# A nanobody against Vibrio GTP cyclohydrolase

We began with a nanobody, a single antibody domain, modelled against GTP cyclohydrolase from Vibrio. Every structure and binding effect here was computed, and however believable, none was measured.

The target sequence: MFIVSITYTSEMSKIDKYLEEHISYLDKYYEKGSFIASGRKVPRTGGVILATAGNRGDLEQILDEDPFKVHHLADYEIIEFIPTKSAPELASLVQSNG

The starting nanobody: QVQLQESGGGLVQPGGSLRLSCAASGRPLSGISVGWFRQAPGKGREFVASILALGGITDYTDSVKGRFTISRDNAKNTMYLQMNNLKPEDTATYYCARVFDWGPYREAKGASHWGQGTQVTVSS

Structure prediction before any mutation:
């Protein structure tokens, strides 16, 4: 399981220009089951994605499609973790890592 | 590819109530964040209220807080705006839209997939 921290490195006017494309990108990978949850940071300095992938390399290929990454608008930090416990309503998501 | 369509607008006296509907098609409303914007003649579209996909978190512009309630019914794939204690300054065309989860969803530039609008007129 992965946490992706995205930090904007460009002006907000450029970020806003690609928002719709970014949201469409998120939709694609929600539909595929790779993305579990996401949201913007508070304050609005970037966003966070909770993701599954076969390995870090597979996730990096998924992230390379993000319009924010394609246009060099943000830095990406990836944290991999092994889910050892979850709330009951999330148990099926961590079990699908097999 | 969500498609949104507003209904329920009309003419109402000050202090009256209306319920606007925003029917979604093409995908489940429960998977997207949506909101209401309004446009008075000669002005830009301004934020009224939003409801996020996750958790049902709501937000309101200050001028409608306590008078308007946003909600959704996932079974009917429809978002609602209950408008109570309506005032002449609430007169506008009301639009529903998908709001960008990562963007300034209190601003029209942070929204997309606009409906065609429904007119609300509050006349004394």
């Amino acid at each position: 399981m992965f946490i992706v921290s995205i930090t904007y490195t460009s002006e907000m006017s450029k970020i806003d220009k690609y928002l719709e494309e970014h949201i469409s990108y998120l939709d694609k990978y929600y539909e595929k089951g790779s993305f579990i949850a996401s949201g913007r940071k508070v304050p609005r300095t970037g966003g966070v994605i909770l993701a599954t992938a076969g390995n870090r390399g597979d996730l990096e290929q998924i992230l390379d499609e993000d319009p924010f990454k394609v246009h060099h608008l943000a830095d990406y930090e990836i944290i991999e973790f092994i889910p050892t416990k979850s709330a009951p309503e999330l148990a099926s998501l961590v079990q699908s890592n097999g | 590819q969500v498609q949104l369509q507003e209904s329920g607008g009309g003419l109402v006296q000050p202090g009256g109530s209306l319920r606007l509907s925003c029917a979604a098609s093409g995908r489940p409303l429960s998977g997207i964040s949506v909101g209401w914007f309004r446009q008075a003649p000669g002005k830009g579209r301004e934020f009224v209220a939003s409801i996020l996909a996750l958790g049902g978190i709501t937000d309101y512009t200050d001028s409608v807080k306590g008078r308007f309630t946003i909600s959704r019914d996932n079974a009917k794939n429809t978002m609602y705006l209950q408008m109570n204690n309506l005032k002449p300054e609430d007169t506008a065309t009301y639009y529903c839209a998908r709001v960008f989860d990562w963007g300034p969803y209190r601003e029209a530039k942070g929204a997309s997939h606009w409906g065609q609008g429904t007119q609300v007129t509050v006349s004394s």

Numbering runs sequentially along each chain, with no antibody scheme. The binder's CDR3 loop made most of the contact. Its Trp102 sat in a pocket between a helix and strands, against the target's Ile6, His22, Ile23, Leu26, Gly39, Arg40, Gly46, Gly47 and Ile49, with a backbone hydrogen bond to Arg44. Beside it, the binder's Phe100 lay on the helix. Salt bridges ran from the binder's Arg27, in CDR1, and Arg98 to the target's Asp27, and from its Lys109 to the target's Asp16.

## The charged rim and CDR3

The first round swapped Arg98 to Lys, Lys109 to Leu and His113 to Tyr. The first two residues had formed salt bridges, while the histidine grazed the target's Glu20. The combination was worth a look, because it sharply impaired predicted binding. No reliable pose emerged. Leucine cannot pair with an aspartate and lysine has a shorter reach than arginine, so both bridges may have suffered.

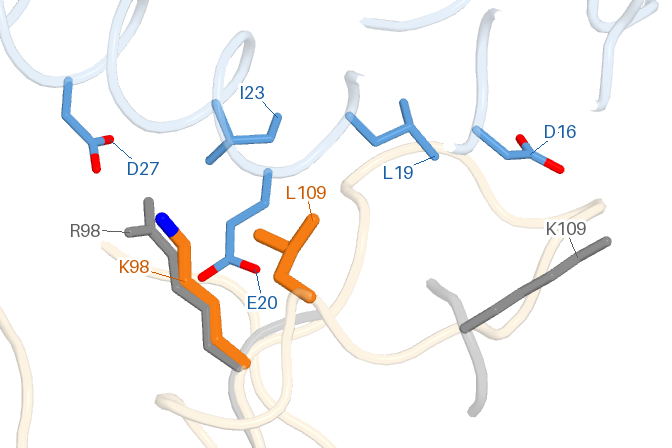
Arg98 to Lys and Lys109 to Leu near the target's Asp16 and Asp27, with old side chains gray, new ones orange and target residues blue. Dashes in these pictures mark polar contacts in a single prediction; only those that persist from model to model count as bonds in the text.

Next came Arg98 to Phe, Gly103 to Glu and Tyr105 to Phe. Besides the bridging arginine, these altered two partners of the target's Arg40: the glycine bonded to it through the backbone, and the tyrosine rested on it. Relative to the best design so far, predicted binding deteriorated greatly, with no settled placement. Lost charge at 98 or crowding at 103 could explain that.

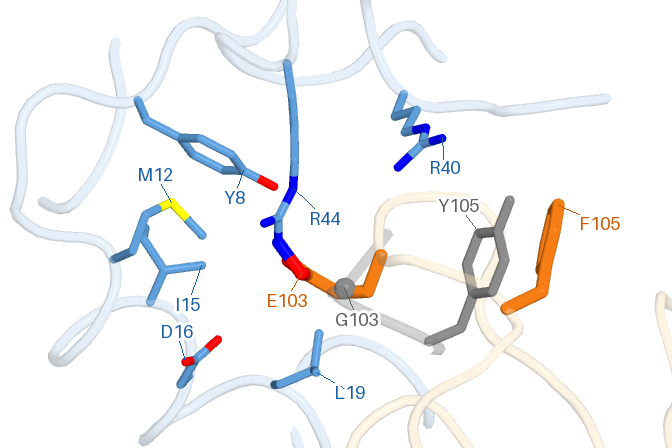
Gly103 to Glu and Tyr105 to Phe near the target's Leu19, Arg40 and Arg44.

Round three tried Asp101 to Glu, Pro104 to Gly and Ser112 to Thr. The aspartate had brushed the target's Ile23 and Arg40, the proline its Asp16, Leu19, Arg40 and Arg44, and the serine its Glu20. With these swaps made, predicted recognition fell steeply, and the pose became uncertain. Such light contacts explain little, though glycine may have loosened the loop.

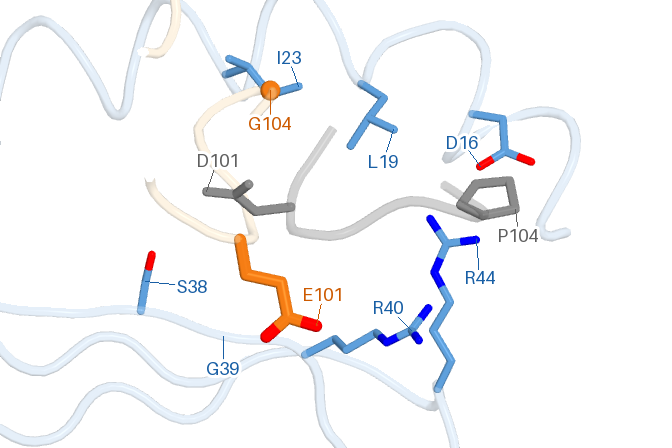
Asp101 to Glu and Pro104 to Gly near the target's Ile23, Arg40 and Arg44.

## The helix face and the pocket

Round four combined Phe100 to Leu, Asp101 to Tyr and Ser112 to Met. The phenylalanine had covered the target's Leu19, Glu20 and Ile23, and the other two were peripheral. Against the best design so far, this likely lost on binding by a wide margin. It had no dependable pose, perhaps because the larger side chains at 101 and 112 did not fit.

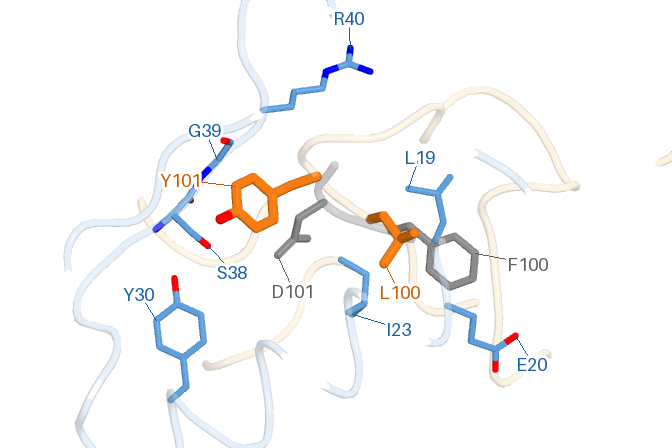
Asp101 to Tyr and Phe100 to Leu near the target's Leu19, Ile23 and Arg40.

Round five paired Phe100 to Leu, on that same patch, with Ala108 to Pro and Gly110 to Ala, where neither old residue had a lasting target contact. These swaps rendered the binder more potent in the prediction, and all were carried forward. Leu100 covered the same helix residues, Ala110 just reached the target's Leu19, Pro108 stayed clear, and the binder's Trp102 lost contact with the target's Gly46. Proline and alanine may have stiffened the loop. Since leucine was tolerated here, the previous loss probably involved its companions.

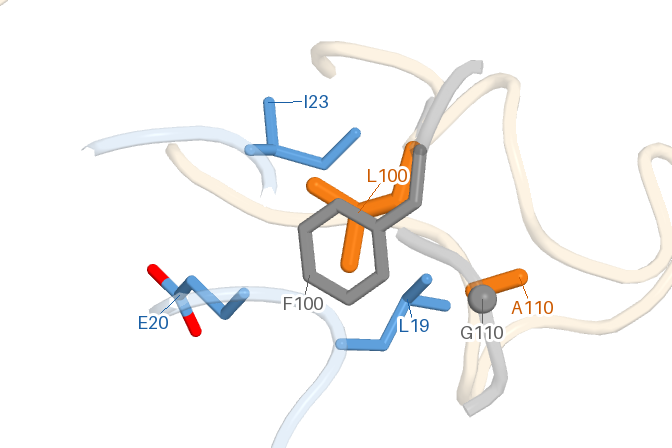
Phe100 to Leu and Gly110 to Ala beside the target's Leu19, Glu20 and Ile23.

Then came Leu100 to Phe on the helix, Trp102 to Phe in the pocket, and Tyr105 to Pro beside the target's Arg40. The tryptophan by now also touched the target's Phe68. This set deserved attention for badly impairing modelled binding, leaving no trustworthy pose. Phenylalanine at 100 had been accommodated before, so a likelier cause was the smaller ring at 102 underfilling the pocket.

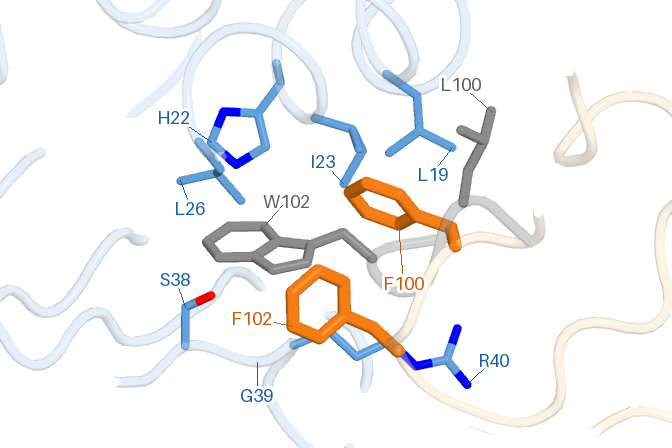
Trp102 to Phe and Leu100 to Phe near the target's His22, Ile23 and Leu26.

## CDR1 and the flanks of CDR3

Round seven made Leu29 to Ile and Gly31 to Thr, at CDR1 positions without steady target contact. Relative to the best design so far, predicted binding improved, and both were kept. Neither new residue engaged the target, so contacts do not explain the gain. These branched side chains might have steadied CDR1.

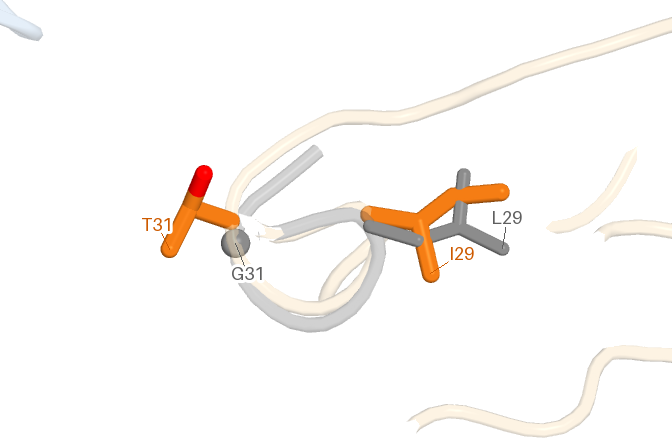
Leu29 to Ile and Gly31 to Thr, with no target residue near enough to draw.

Round eight took Leu100 to Pro and Asp101 to Tyr, changing the residue on the helix and its neighbor, which skimmed the target's Ile23 and Arg40. Once they were made, computed recognition deteriorated severely, without a convincing pose. Proline may have bent the backbone leading into the pocket, or tyrosine may have crowded it.

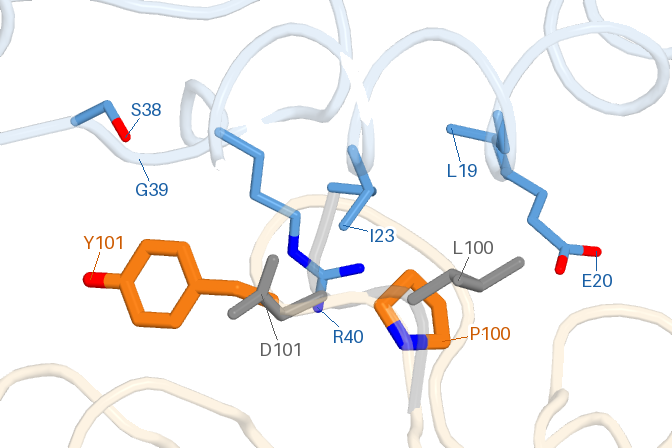
Leu100 to Pro and Asp101 to Tyr near the target's Leu19, Ile23 and Arg40.

The same positions returned as Leu100 to Met and Asp101 to Lys, alongside His113 to Asn at the fringe by the target's Glu20. Against the best design so far, this was likely a heavy loser on binding, and its placement was unresolved. Methionine is a mild replacement for leucine, so the charge reversal near the target's Arg40 seemed more suspect.

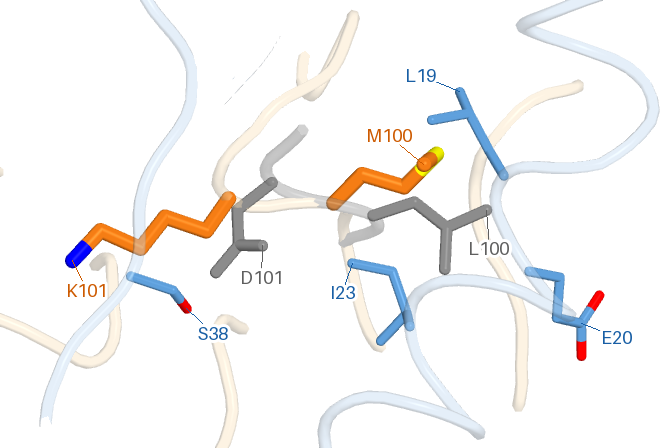
Leu100 to Met and Asp101 to Lys near the target's Leu19, Glu20 and Ile23.

Round ten swapped Arg98 to Thr and Pro104 to Thr. The arginine had bridged to the target's Asp27, and the proline lay lightly against residues including its Arg44. The pair left the binder far less potent by prediction, with no firm pose. Giving up a charge pair and a backbone constraint together plausibly accounted for it.

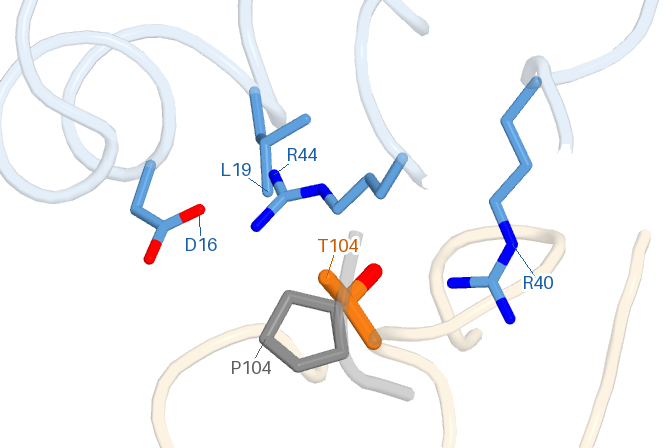
Pro104 to Thr near the target's Asp16, Leu19, Arg40 and Arg44.

## Around the target's Glu20 and Arg40

Round eleven brought Leu100 to Tyr, Tyr105 to Pro and Ser112 to Gly. The old residues had rested on the target's helix patch, Arg40 and Glu20, respectively. The trio merited a look, because it improved predicted binding, and it became the best design so far.

Tyr100 kept the packing and added a hydrogen bond to the target's Glu20, while Gly112 lost contact. Around the target's Arg40, Pro105 made only glancing contact, Trp102 stopped packing, and the binder's backbone hydrogen bond moved from Gly103 to Asp101. The new bond or the reseated loop could have helped. Proline's acceptance at 105 also strengthened the case against Trp102 to Phe in round six.

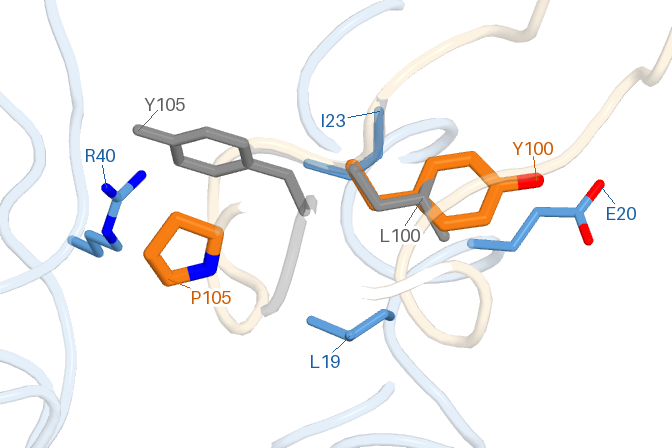
Leu100 to Tyr and Tyr105 to Pro beside the target's Glu20, Ile23 and Arg40.

Next were Arg27 to Tyr, Tyr100 to Trp and Gly103 to Pro. The arginine now bridged to the target's Asp27 and Glu31, the tyrosine bonded to its Glu20, and the glycine grazed its Leu19, Arg40 and Arg44. Compared with the best design so far, computed binding dropped drastically, and no credible pose remained. Lost charge, extra bulk or a constrained turn could each have contributed.

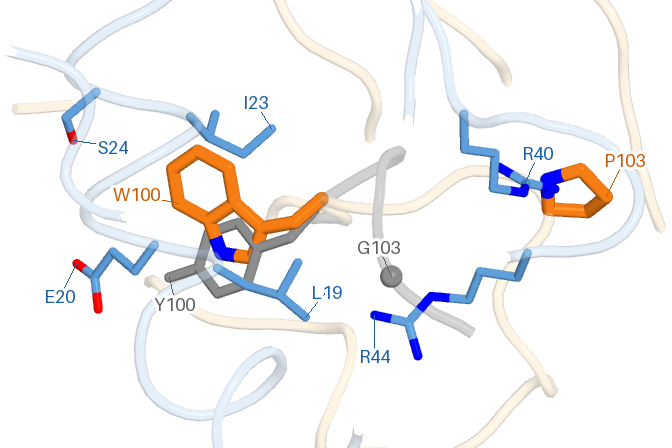
Tyr100 to Trp and Gly103 to Pro near the target's Glu20, Ile23 and Arg44.

Round thirteen tried Tyr100 to Phe, Asp101 to Thr and Lys109 to Arg, whose original residues bonded to the target's Glu20, Arg40 and Asp16, respectively. With these in place, predicted recognition deteriorated greatly. The binder still docked, keeping the helix packing, the backbone bond at 101 and the salt bridge at 109. However, the bond to Glu20 vanished, and Arg109 approached the target's Arg44. That repulsion, or the missing negative charge at 101, may have been costly.

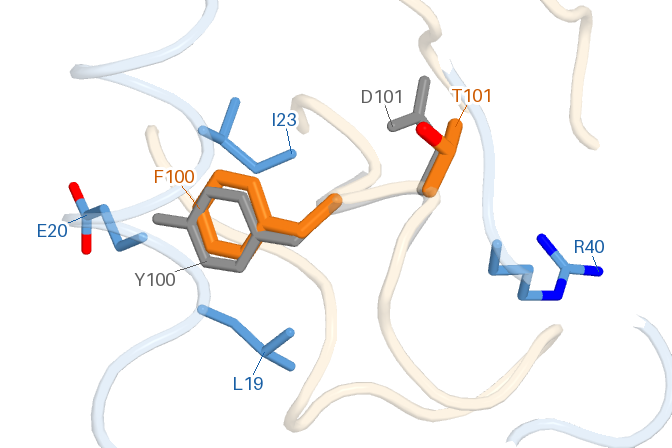
Tyr100 to Phe and Asp101 to Thr beside the target's Glu20, Ile23 and Arg40.

Then came Trp102 to Lys, Pro104 to Gln and Pro105 to Glu. The tryptophan had filled the pocket, while the prolines leaned on the target's Arg44 and skimmed its Arg40, respectively. Against the best design so far, this likely lost badly on binding. No pose was convincing, as one might expect after putting a charge into a greasy cavity and removing two rigid residues.

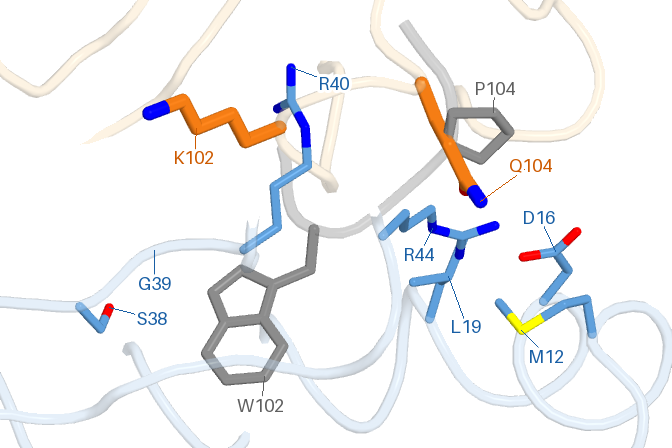
Trp102 to Lys and Pro104 to Gln near the target's Gly39, Arg40 and Arg44.

Round fifteen made Tyr100 to Pro and Ala110 to Val. The tyrosine had covered the helix patch, and the alanine brushed the target's Leu19. These rendered the binder much less potent in the model, its pose undetermined. Proline probably covered the helix poorly, though valine could also have crowded it.

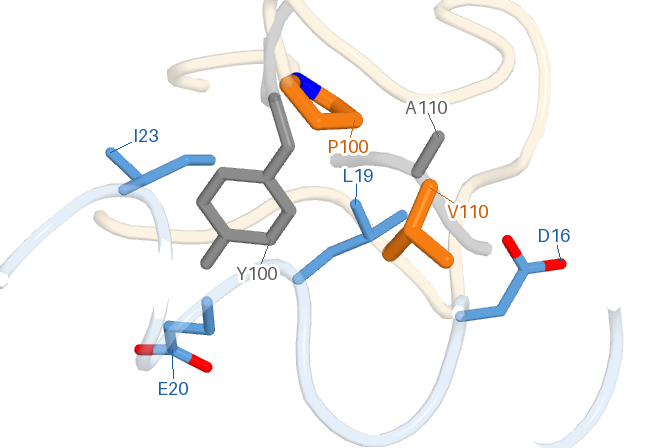
Tyr100 to Pro and Ala110 to Val near the target's Leu19, Glu20 and Ile23.

Round sixteen paired Arg27 to Lys with Tyr100 to Phe, at the bridges to the target's Asp27 and Glu31 and the bond to its Glu20. This was instructive because predicted binding hardly moved, and the best design so far stayed. Lys27 retained the bridges but lost its packing on Asp27, and Phe100 packed without the hydrogen bond. That bond therefore seemed dispensable, pointing toward positions 101 or 109 for round thirteen's loss.

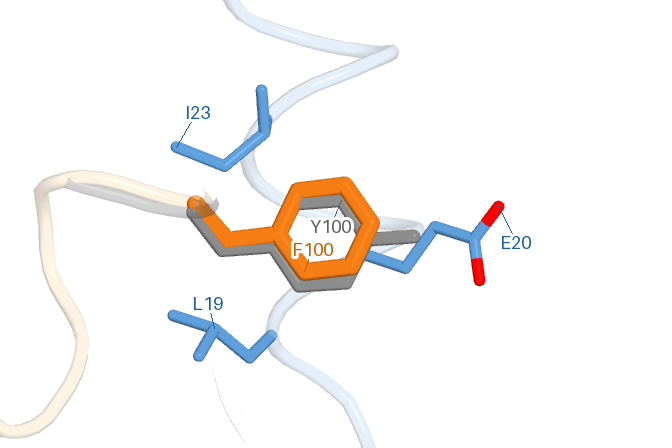
Tyr100 to Phe beside the target's Leu19, Glu20 and Ile23.

## The whole interface

The overall best came from round eleven, with a confidently modelled interface and far better predicted binding than the start. It carried Ile29, Thr31, Tyr100, Pro105, Pro108, Ala110 and Gly112.

Its sequence: QVQLQESGGGLVQPGGSLRLSCAASGRPISTISVGWFRQAPGKGREFVASILALGGITDYTDSVKGRFTISRDNAKNTMYLQMNNLKPEDTATYYCARVYDWGPPREPKAAGHWGQGTQVTVSS

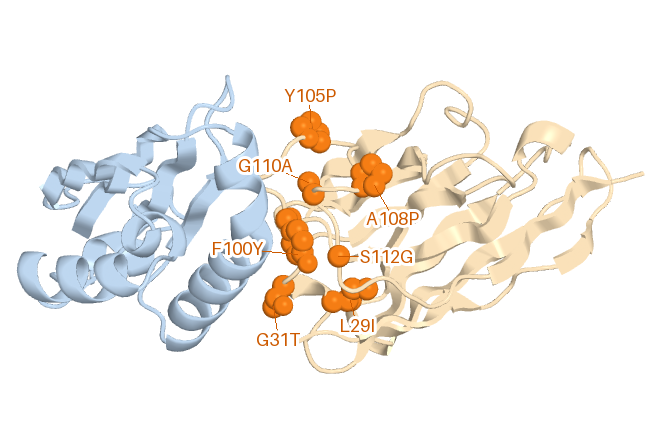
The final complex, with the target pale blue, the binder pale orange and side chains that differ from the start as orange spheres.

For this target, the predictions favored tryptophan at binder position 102 to fill the pocket, and tyrosine, phenylalanine or leucine at 100 to cover the helix. They favored positive charges facing the target's acidic residues: arginine or lysine at 27, arginine at 98 and lysine at 109. Near the target's Arg40 and Arg44, they favored keeping the binder's Asp101, Gly103 and Pro104.

The predictions disfavored a smaller or charged residue at 102, proline at 100, replacing Asp101, and removing the salt bridges. Because swaps always came in groups, each of these preferences remains an inference.